Client: The target is a phasin family protein from Oscillatoriales: MSSLEQAKESVALINNWNLSPKVVKTEGAGKAYQAVAQSMSLAIQDATEHLRNVSAVAQAAIAVSTELMIANKQVYPYSQFIDEAQQTVDKAEQTFKRVGMDAGDILNNFPSGE

The starting design is a 77-residue minibinder: MSKKSSSDSFAELEERFLEALIEFYESSREHLENLAELLEKNTSDDSPRAQRLIAALKKAAKINSKEADFLESIKEQ

Co-folded model of the target and the binder:
Amino acid sequence: MSSLEQAKESVALINNWNLSPKVVKTEGAGKAYQAVAQSMSLAIQDATEHLRNVSAVAQAAIAVSTELMIANKQVYPYSQFIDEAQQTVDKAEQTFKRVGMDAGDILNNFPSGE
Amino acid sequence: MSKKSSSDSFAELEERFLEALIEFYESSREHLENLAELLEKNTSDDSPRAQRLIAALKKAAKINSKEADFLESIKEQ
């Protein structure tokens, strides 16, 4: 995804800037906000990619578990595998939502001027 | 409009964000490992498709573990 690649490049530039002692000493609150926002954006991009991967392997586990249930003509324990895979996706989505909410809290408290 | 205490310092908010990320990766690792273990204990070693899936789940869990470990090391520095 090109927008994700652009965000990674932008944060690499900002991180390089922020590590410079000269830039750190001369930057104000506006530059600190931008560096934090960019770093969070990249962390969220990485977590999004991992969420997609978690979802993909969990869906594969559901498919395999369904195949095993049919082949063995047994609901248990294969229904437990399906439940665990669904829970895996649900928990990943739930914790990812919390990441996004905390990122929003930081941005809203950083630029609000209070 | 309520005034936040010194606990809304950006260091505390950044720590909350980092902890949420760590929880995301650790929860994902835990569930992926549990799923891999359940499949491993309940499938035959002779099922190539099941074995490939188990390996993929373990690999995904390892990747999530590495991300969580990295974030933990940053948090403690």

Where does it sit?

Consultant: Its two helices lie along the target's helices. Helix 1 runs from target Phe110 past Val99 and Thr88 to Phe81, while helix 2 covers target Val57 to Glu67. All structures and binding changes here are computed, not measured. Mutations are always in the binder, and the residues they touch are the target's. The baseline is the best design so far.

Client: Phe10 touches Asn109 and Phe110, Phe17 sits among Met40, Ile44, Val99 and Ile106, and Glu23 pairs with Arg98. Would F10Y+F17L+E23L hurt binding?

Consultant: Yes, it's predicted to hurt badly. No reliable pose emerges. Shrinking a pocket-filling ring and removing a salt bridge are both plausible causes.

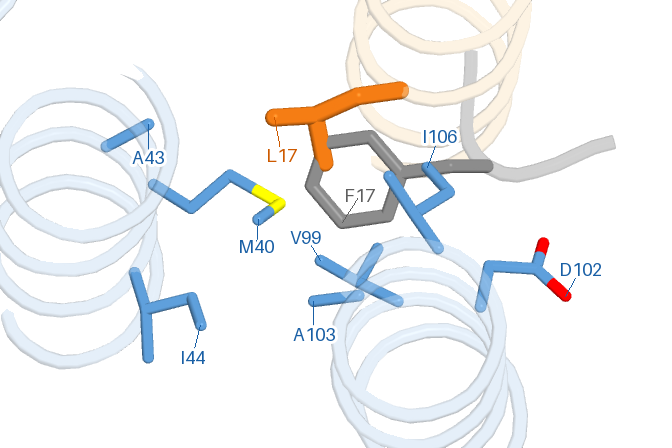
F17L near target Met40, Ile44, Val99 and Ile106, with the old side chain gray, the new one orange and target residues blue. In every panel, a dashed line is a polar contact in that particular model; some don't hold up in repeat predictions, and the text doesn't count them.

Client: Ser2, in a loop, has no steady contact, and Ala20 rests on Arg98 and Val99. How would you classify S2P+A20S?

Consultant: Strongly affinity-enhancing in the model, so it becomes the baseline. Ser20 keeps that packing and hydrogen-bonds to Asp102. Pro2 makes no steady contact either, so the small hydroxyl is the likelier cause, though it isn't isolated.

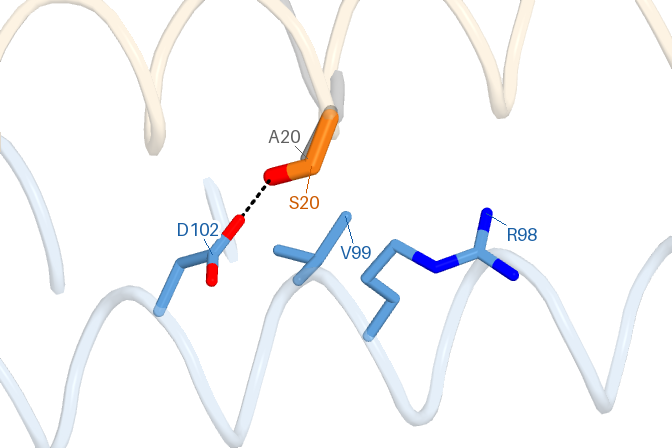
A20S with target Arg98, Val99 and Asp102.

Client: Asn42 touches Phe81, while Arg49 lies on Val64 and pairs with target Glu67. Does N42I+R49T tighten or loosen the modelled complex?

Consultant: It loosens it. Ile42 adds Pro77 and Tyr78, but Thr49 only grazes Val64. The lost salt bridge may outweigh the extra packing.

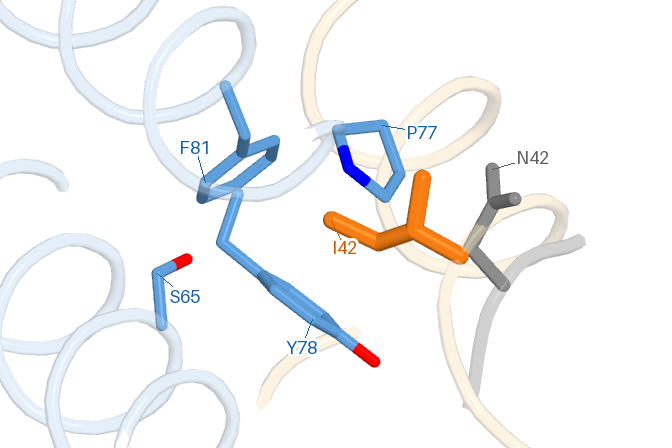
N42I with target Pro77, Tyr78 and Phe81.

Client: Ser27 touches Lys91, and Ser28 brushes Val54 and Ala92. What happens in S27D+S28L+R49I, which also replaces that arginine?

Consultant: Binding likely drops sharply, and the placement is uncertain. The salt bridge is impossible again, and leucine may crowd position 28.

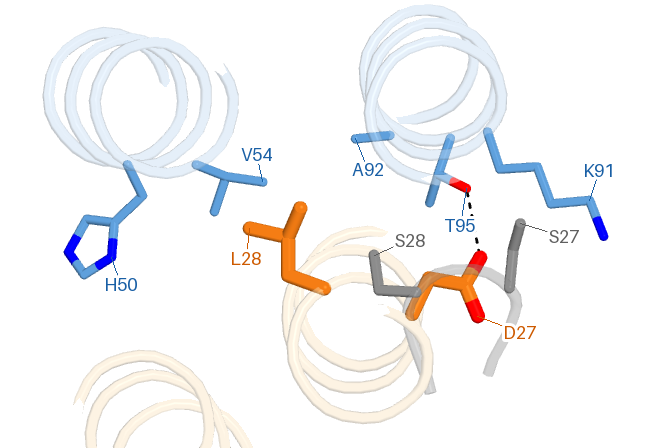
S28L and S27D near target Val54, Lys91 and Ala92.

Client: Leu13 lies on Asp105, Ile106 and Asn109, Glu14 skims Ile106, and His31 rests on Thr88 and Lys91. What if we go with L13W+E14M+H31Y?

Consultant: Predicted binding gets much weaker. Trp13 keeps the same partners, Met14 reaches Ile14, and Tyr31 adds Gln87. Those contacts don't explain the loss.

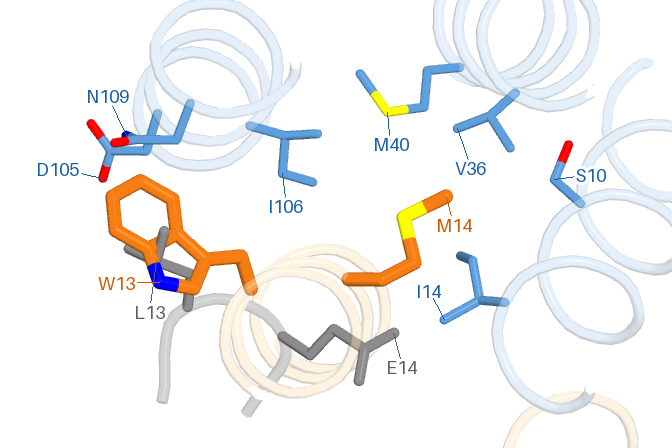
L13W and E14M near target Ile14, Asp105, Ile106 and Asn109.

Client: Leu21 touches Val99. Predict the consequence of L21F+S27N+H31Q, which also alters both residues on Lys91.

Consultant: Probably far weaker engagement. Phe21 adds Ala43 and Ala47, Asn27 moves to Thr95, and Gln31 keeps histidine's partners. But Phe17 loses Val99 and Leu13 loses Ile106, so the new ring may unseat its neighbours.

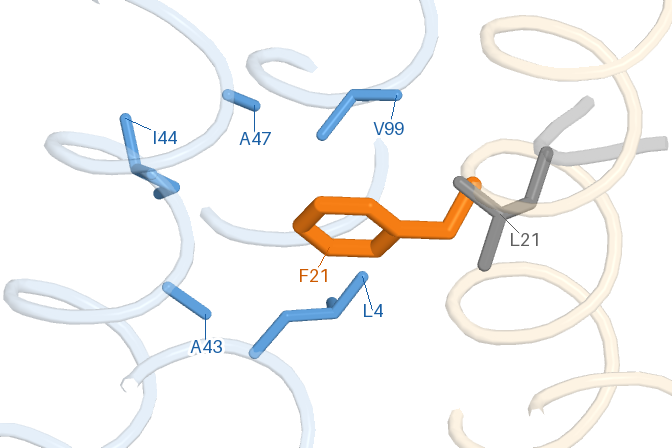
L21F with target Ala43, Ala47 and Val99.

Client: Phe17 fills its pocket, Ser20 bonds to Asp102, and Ser28 is near Val54. Would F17Y+S20E+S28V hurt?

Consultant: Yes, severely, by prediction, with no dependable pose. Tyrosine could bury a hydroxyl among greasy residues, and Glu20 could repel Asp102.

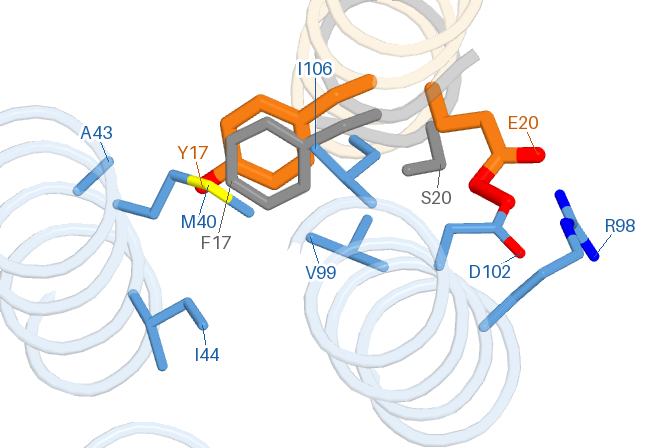
F17Y and S20E near target Met40, Ile44, Arg98 and Asp102.

Client: Leu32 packs against Val54 and Thr88. Classify L13K+S20A+L32I, which also changes the leucine on Ile106 and the serine at Asp102.

Consultant: Strongly affinity-reducing in the model. Lys13 gains a salt bridge to Asp105, but Ala20 loses the hydrogen bond and Ile32 hardly reaches its partners. That fits a role for Ser20 without proving it.

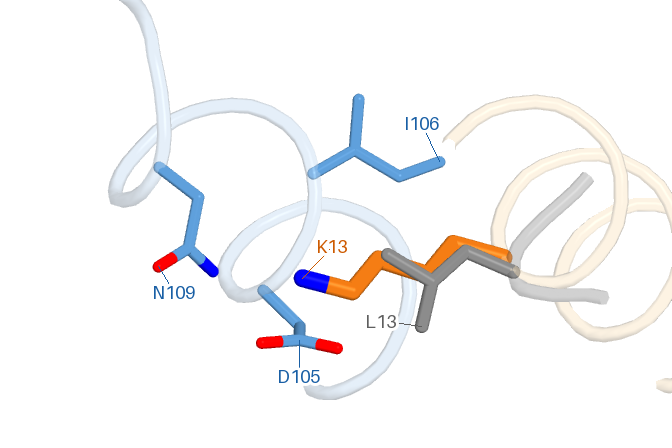
L13K with target Asp105, Ile106 and Asn109.

Client: Arg16 touches Asp102, Leu35 sits on Ala61 and Ala85, and Ala56 grazes Val57. Does R16K+L35W+A56F tighten or loosen things?

Consultant: It loosens the computed complex greatly, leaving no trustworthy pose. Two large rings may not fit where the helices come close.

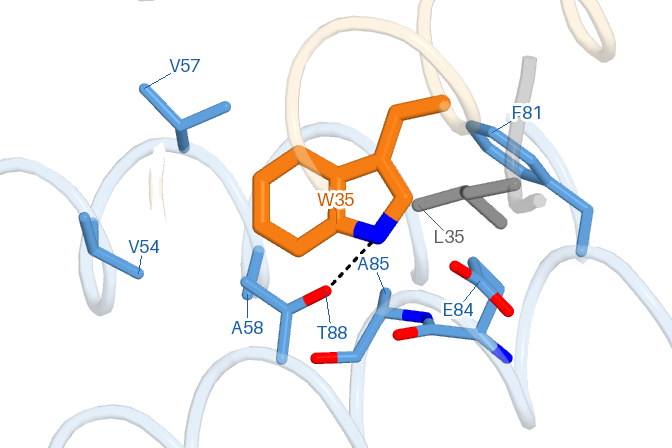
L35W near target Phe81, Glu84, Ala85 and Thr88.

Client: Phe10 now touches Ile106 and Phe110, Leu35 has its alanines, and Ile63 brushes His50. What happens in F10E+L35Q+I63V?

Consultant: Binding likely goes down. Gln35 hydrogen-bonds to Thr88 and Val63 meets His50, but Gln35 leaves Ala61 and Glu10 has no steady partner. Lost hydrophobic packing is a reasonable explanation.

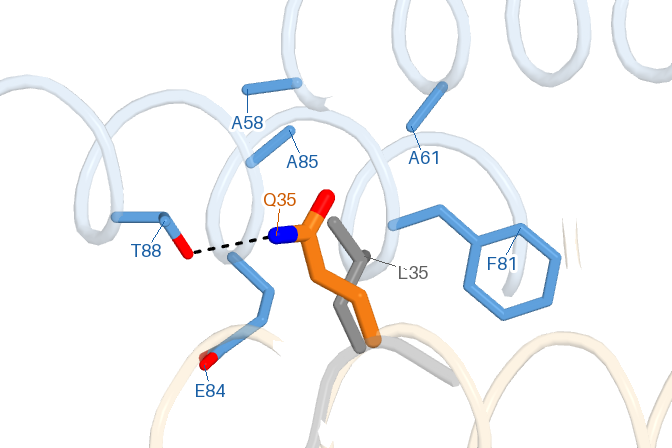
L35Q near target Ala61, Glu84, Ala85 and Thr88.

Client: What if we go with L32W+L35R+R49F, replacing the leucines on Val54 and Ala85 and the arginine at target Glu67?

Consultant: Expected binding gets much weaker, and the model can't place the binder with confidence. Bulk, buried charge or the missing salt bridge could each contribute.

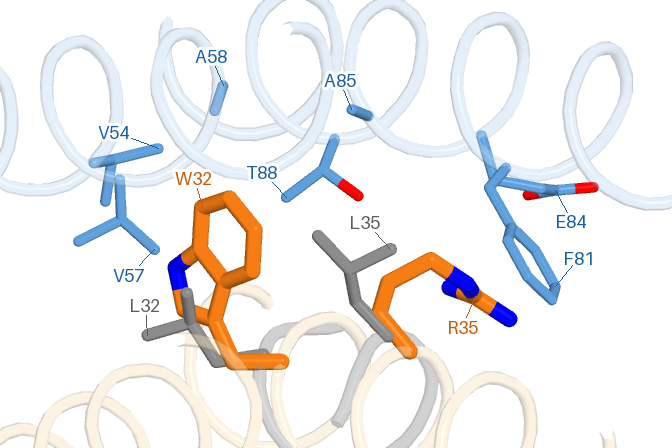
L35R and L32W near target Val54, Ala85 and Thr88.

Client: Predict the consequence of R16I+H31F+R49W, at the residues touching target Asp102, Thr88 and Glu67 respectively.

Consultant: Probably far weaker engagement, without a credible pose. Nonpolar side chains now face polar partners, which may suit them poorly.

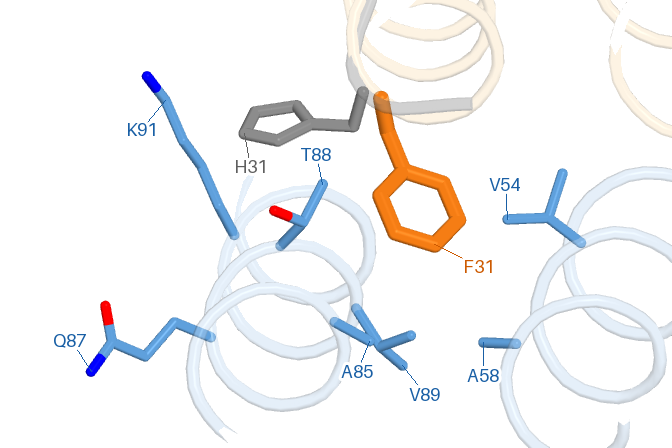
H31F near target Gln87, Thr88 and Lys91.

Client: Arg16 touches Asp102, and the binder's own Glu67 touches His50. Would R16D+E67A hurt?

Consultant: No, likely no real effect, and the baseline stays. Asp16 barely reaches Asp102, and Ala67 just brushes Leu4. Neither old contact seems essential, unless the changes offset each other.

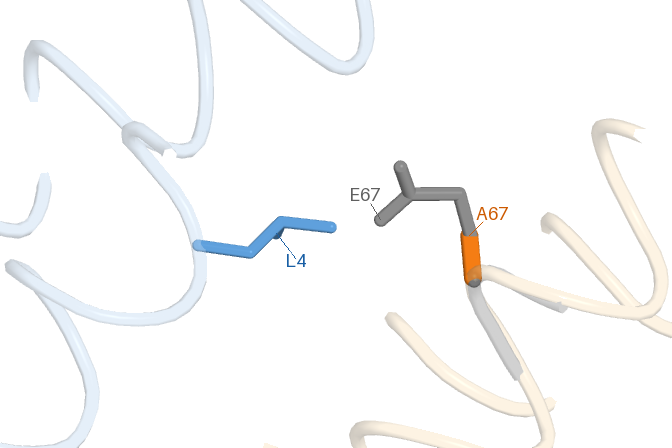
E67A near target Leu4, with the old binder laid onto the new pose.

Client: Tyr25 lies on Ala47 and His50, and Leu57 on target Val57. How do you classify Y25K+L57Y?

Consultant: Predicted to be strongly affinity-reducing, with the pose unresolved. Lysine lacks the flat packing surface, and tyrosine may be too large at 57.

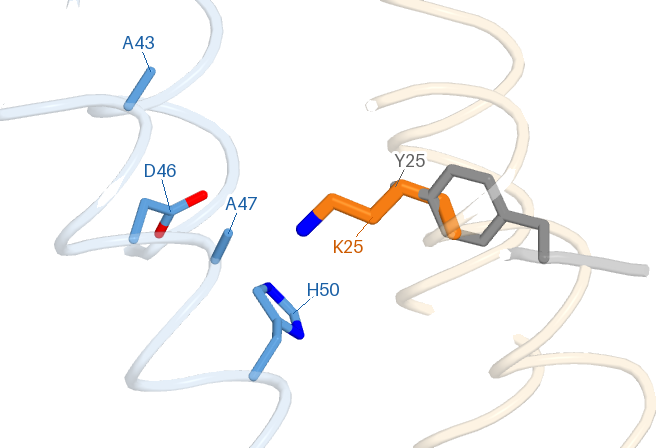
Y25K near target Asp46, Ala47 and His50.

Client: Phe10 touches Ile106 and Phe110, Thr27's predecessor Ser27 touches Lys91, and Asn34 has no steady partner. Does F10L+S27T+N34K tighten or loosen the modelled complex?

Consultant: It tightens it, giving a new baseline. Leu10 keeps Phe110, Thr27 adds Thr95, and Lys34 reaches the oppositely charged Glu84. His31 also bonds to Glu84, and Glu23 regains Arg98. These small gains may add up, but no mutation can be singled out.

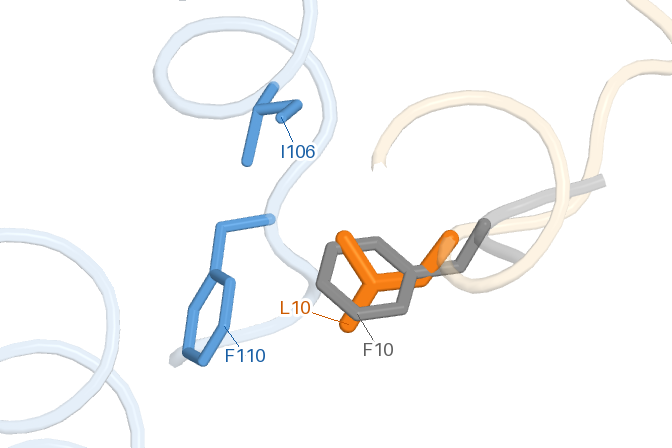
F10L with target Ile106 and Phe110.

Client: His31 bonds to Glu84 and touches Gln87, Thr88 and Lys91. Asn42 meets Pro77 and Phe81, and Ala60 has no steady contact. What happens in H31N+N42I+A60S?

Consultant: Binding likely goes down. Asn31 bonds to the Thr88 backbone, Ile42 reaches Ala61, Val64 and Leu68, and Ser60 stays unengaged. The pose shifts, and Phe17 loses Ile44 while Phe24 loses Ala92, which may account for the cost.

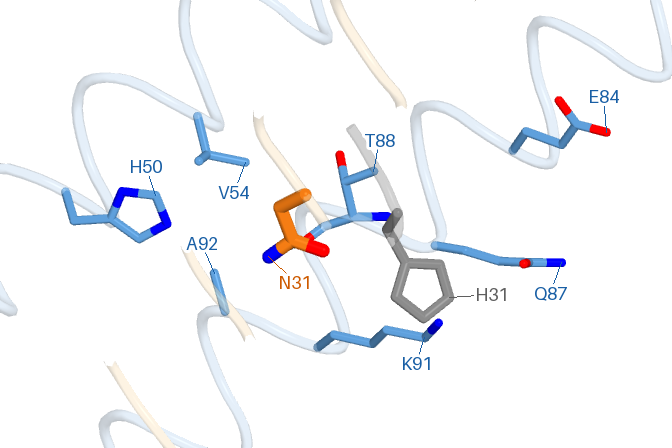
H31N near target Glu84, Thr88 and Lys91.

Client: Ser28 skims Val54 and Ala92, His31 has those same partners around Thr88, and Leu71 has no steady contact. What if we go with S28N+H31N+L71Y?

Consultant: Predicted binding improves, and this becomes the baseline. Asn28 packs against Val54, Asn31 keeps only Thr88, and Tyr71 reaches Val11 and Ala43. Since H31N appears in both a gain and a loss, the other mutations, perhaps the new aromatic contact, likely make the difference.

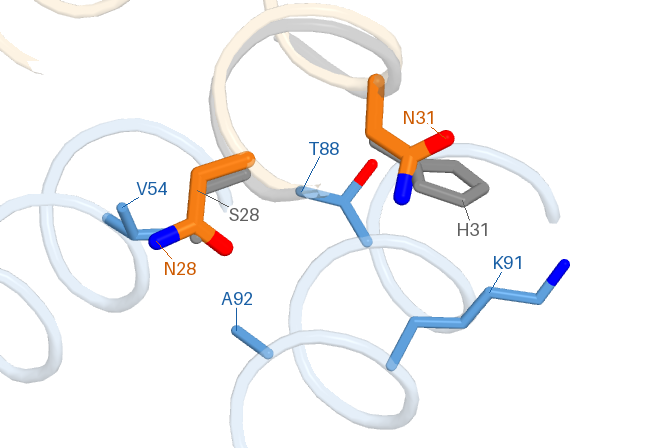
H31N and S28N near target Val54 and Thr88, with the old binder laid onto the new pose.

Client: Which design is best overall?

Consultant: That one, carrying S2P+F10L+A20S+S27T+S28N+H31N+N34K+L71Y. It has a confident modelled interface and is predicted to bind far better than the start: MPKKSSSDSLAELEERFLESLIEFYETNRENLEKLAELLEKNTSDDSPRAQRLIAALKKAAKINSKEADFYESIKEQ

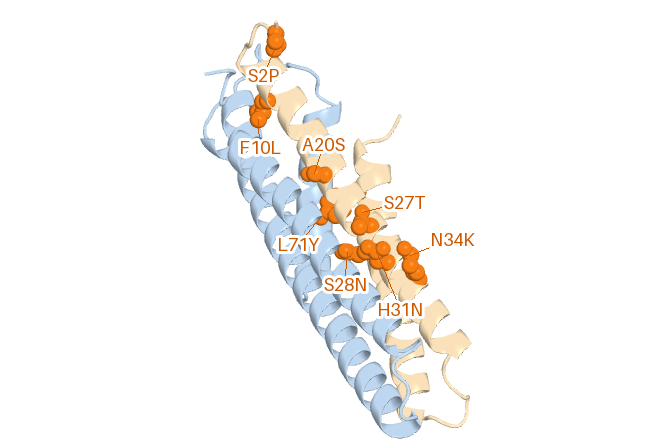
The final complex, target pale blue and binder pale orange, with side chains that differ from the start as orange spheres.

Client: What does this target want from a binder?

Consultant: The predictions favor a hydrophobic stripe on helix 1: Phe17 in the Met40, Ile44 and Ile106 pocket, Phe24 against Leu51 and Phe96, Tyr25 on Ala47 and His50, and leucines at 13, 21, 32 and 35. Alongside, they favor a small hydroxyl at 20 for Asp102, Glu23 for Arg98, and Arg49 for target Glu67. Modest polar residues at 27, 28 and 31, lysine at 34 and tyrosine at 71 accompany the gains, while position 16 appears tolerant.

They disfavor enlarging the packed leucines, making 10 or 35 polar, putting a larger ring at 31, and replacing Phe17 or Arg49. Since mutations come in groups, these preferences are inferences, and added contacts alone don't ensure better predicted binding.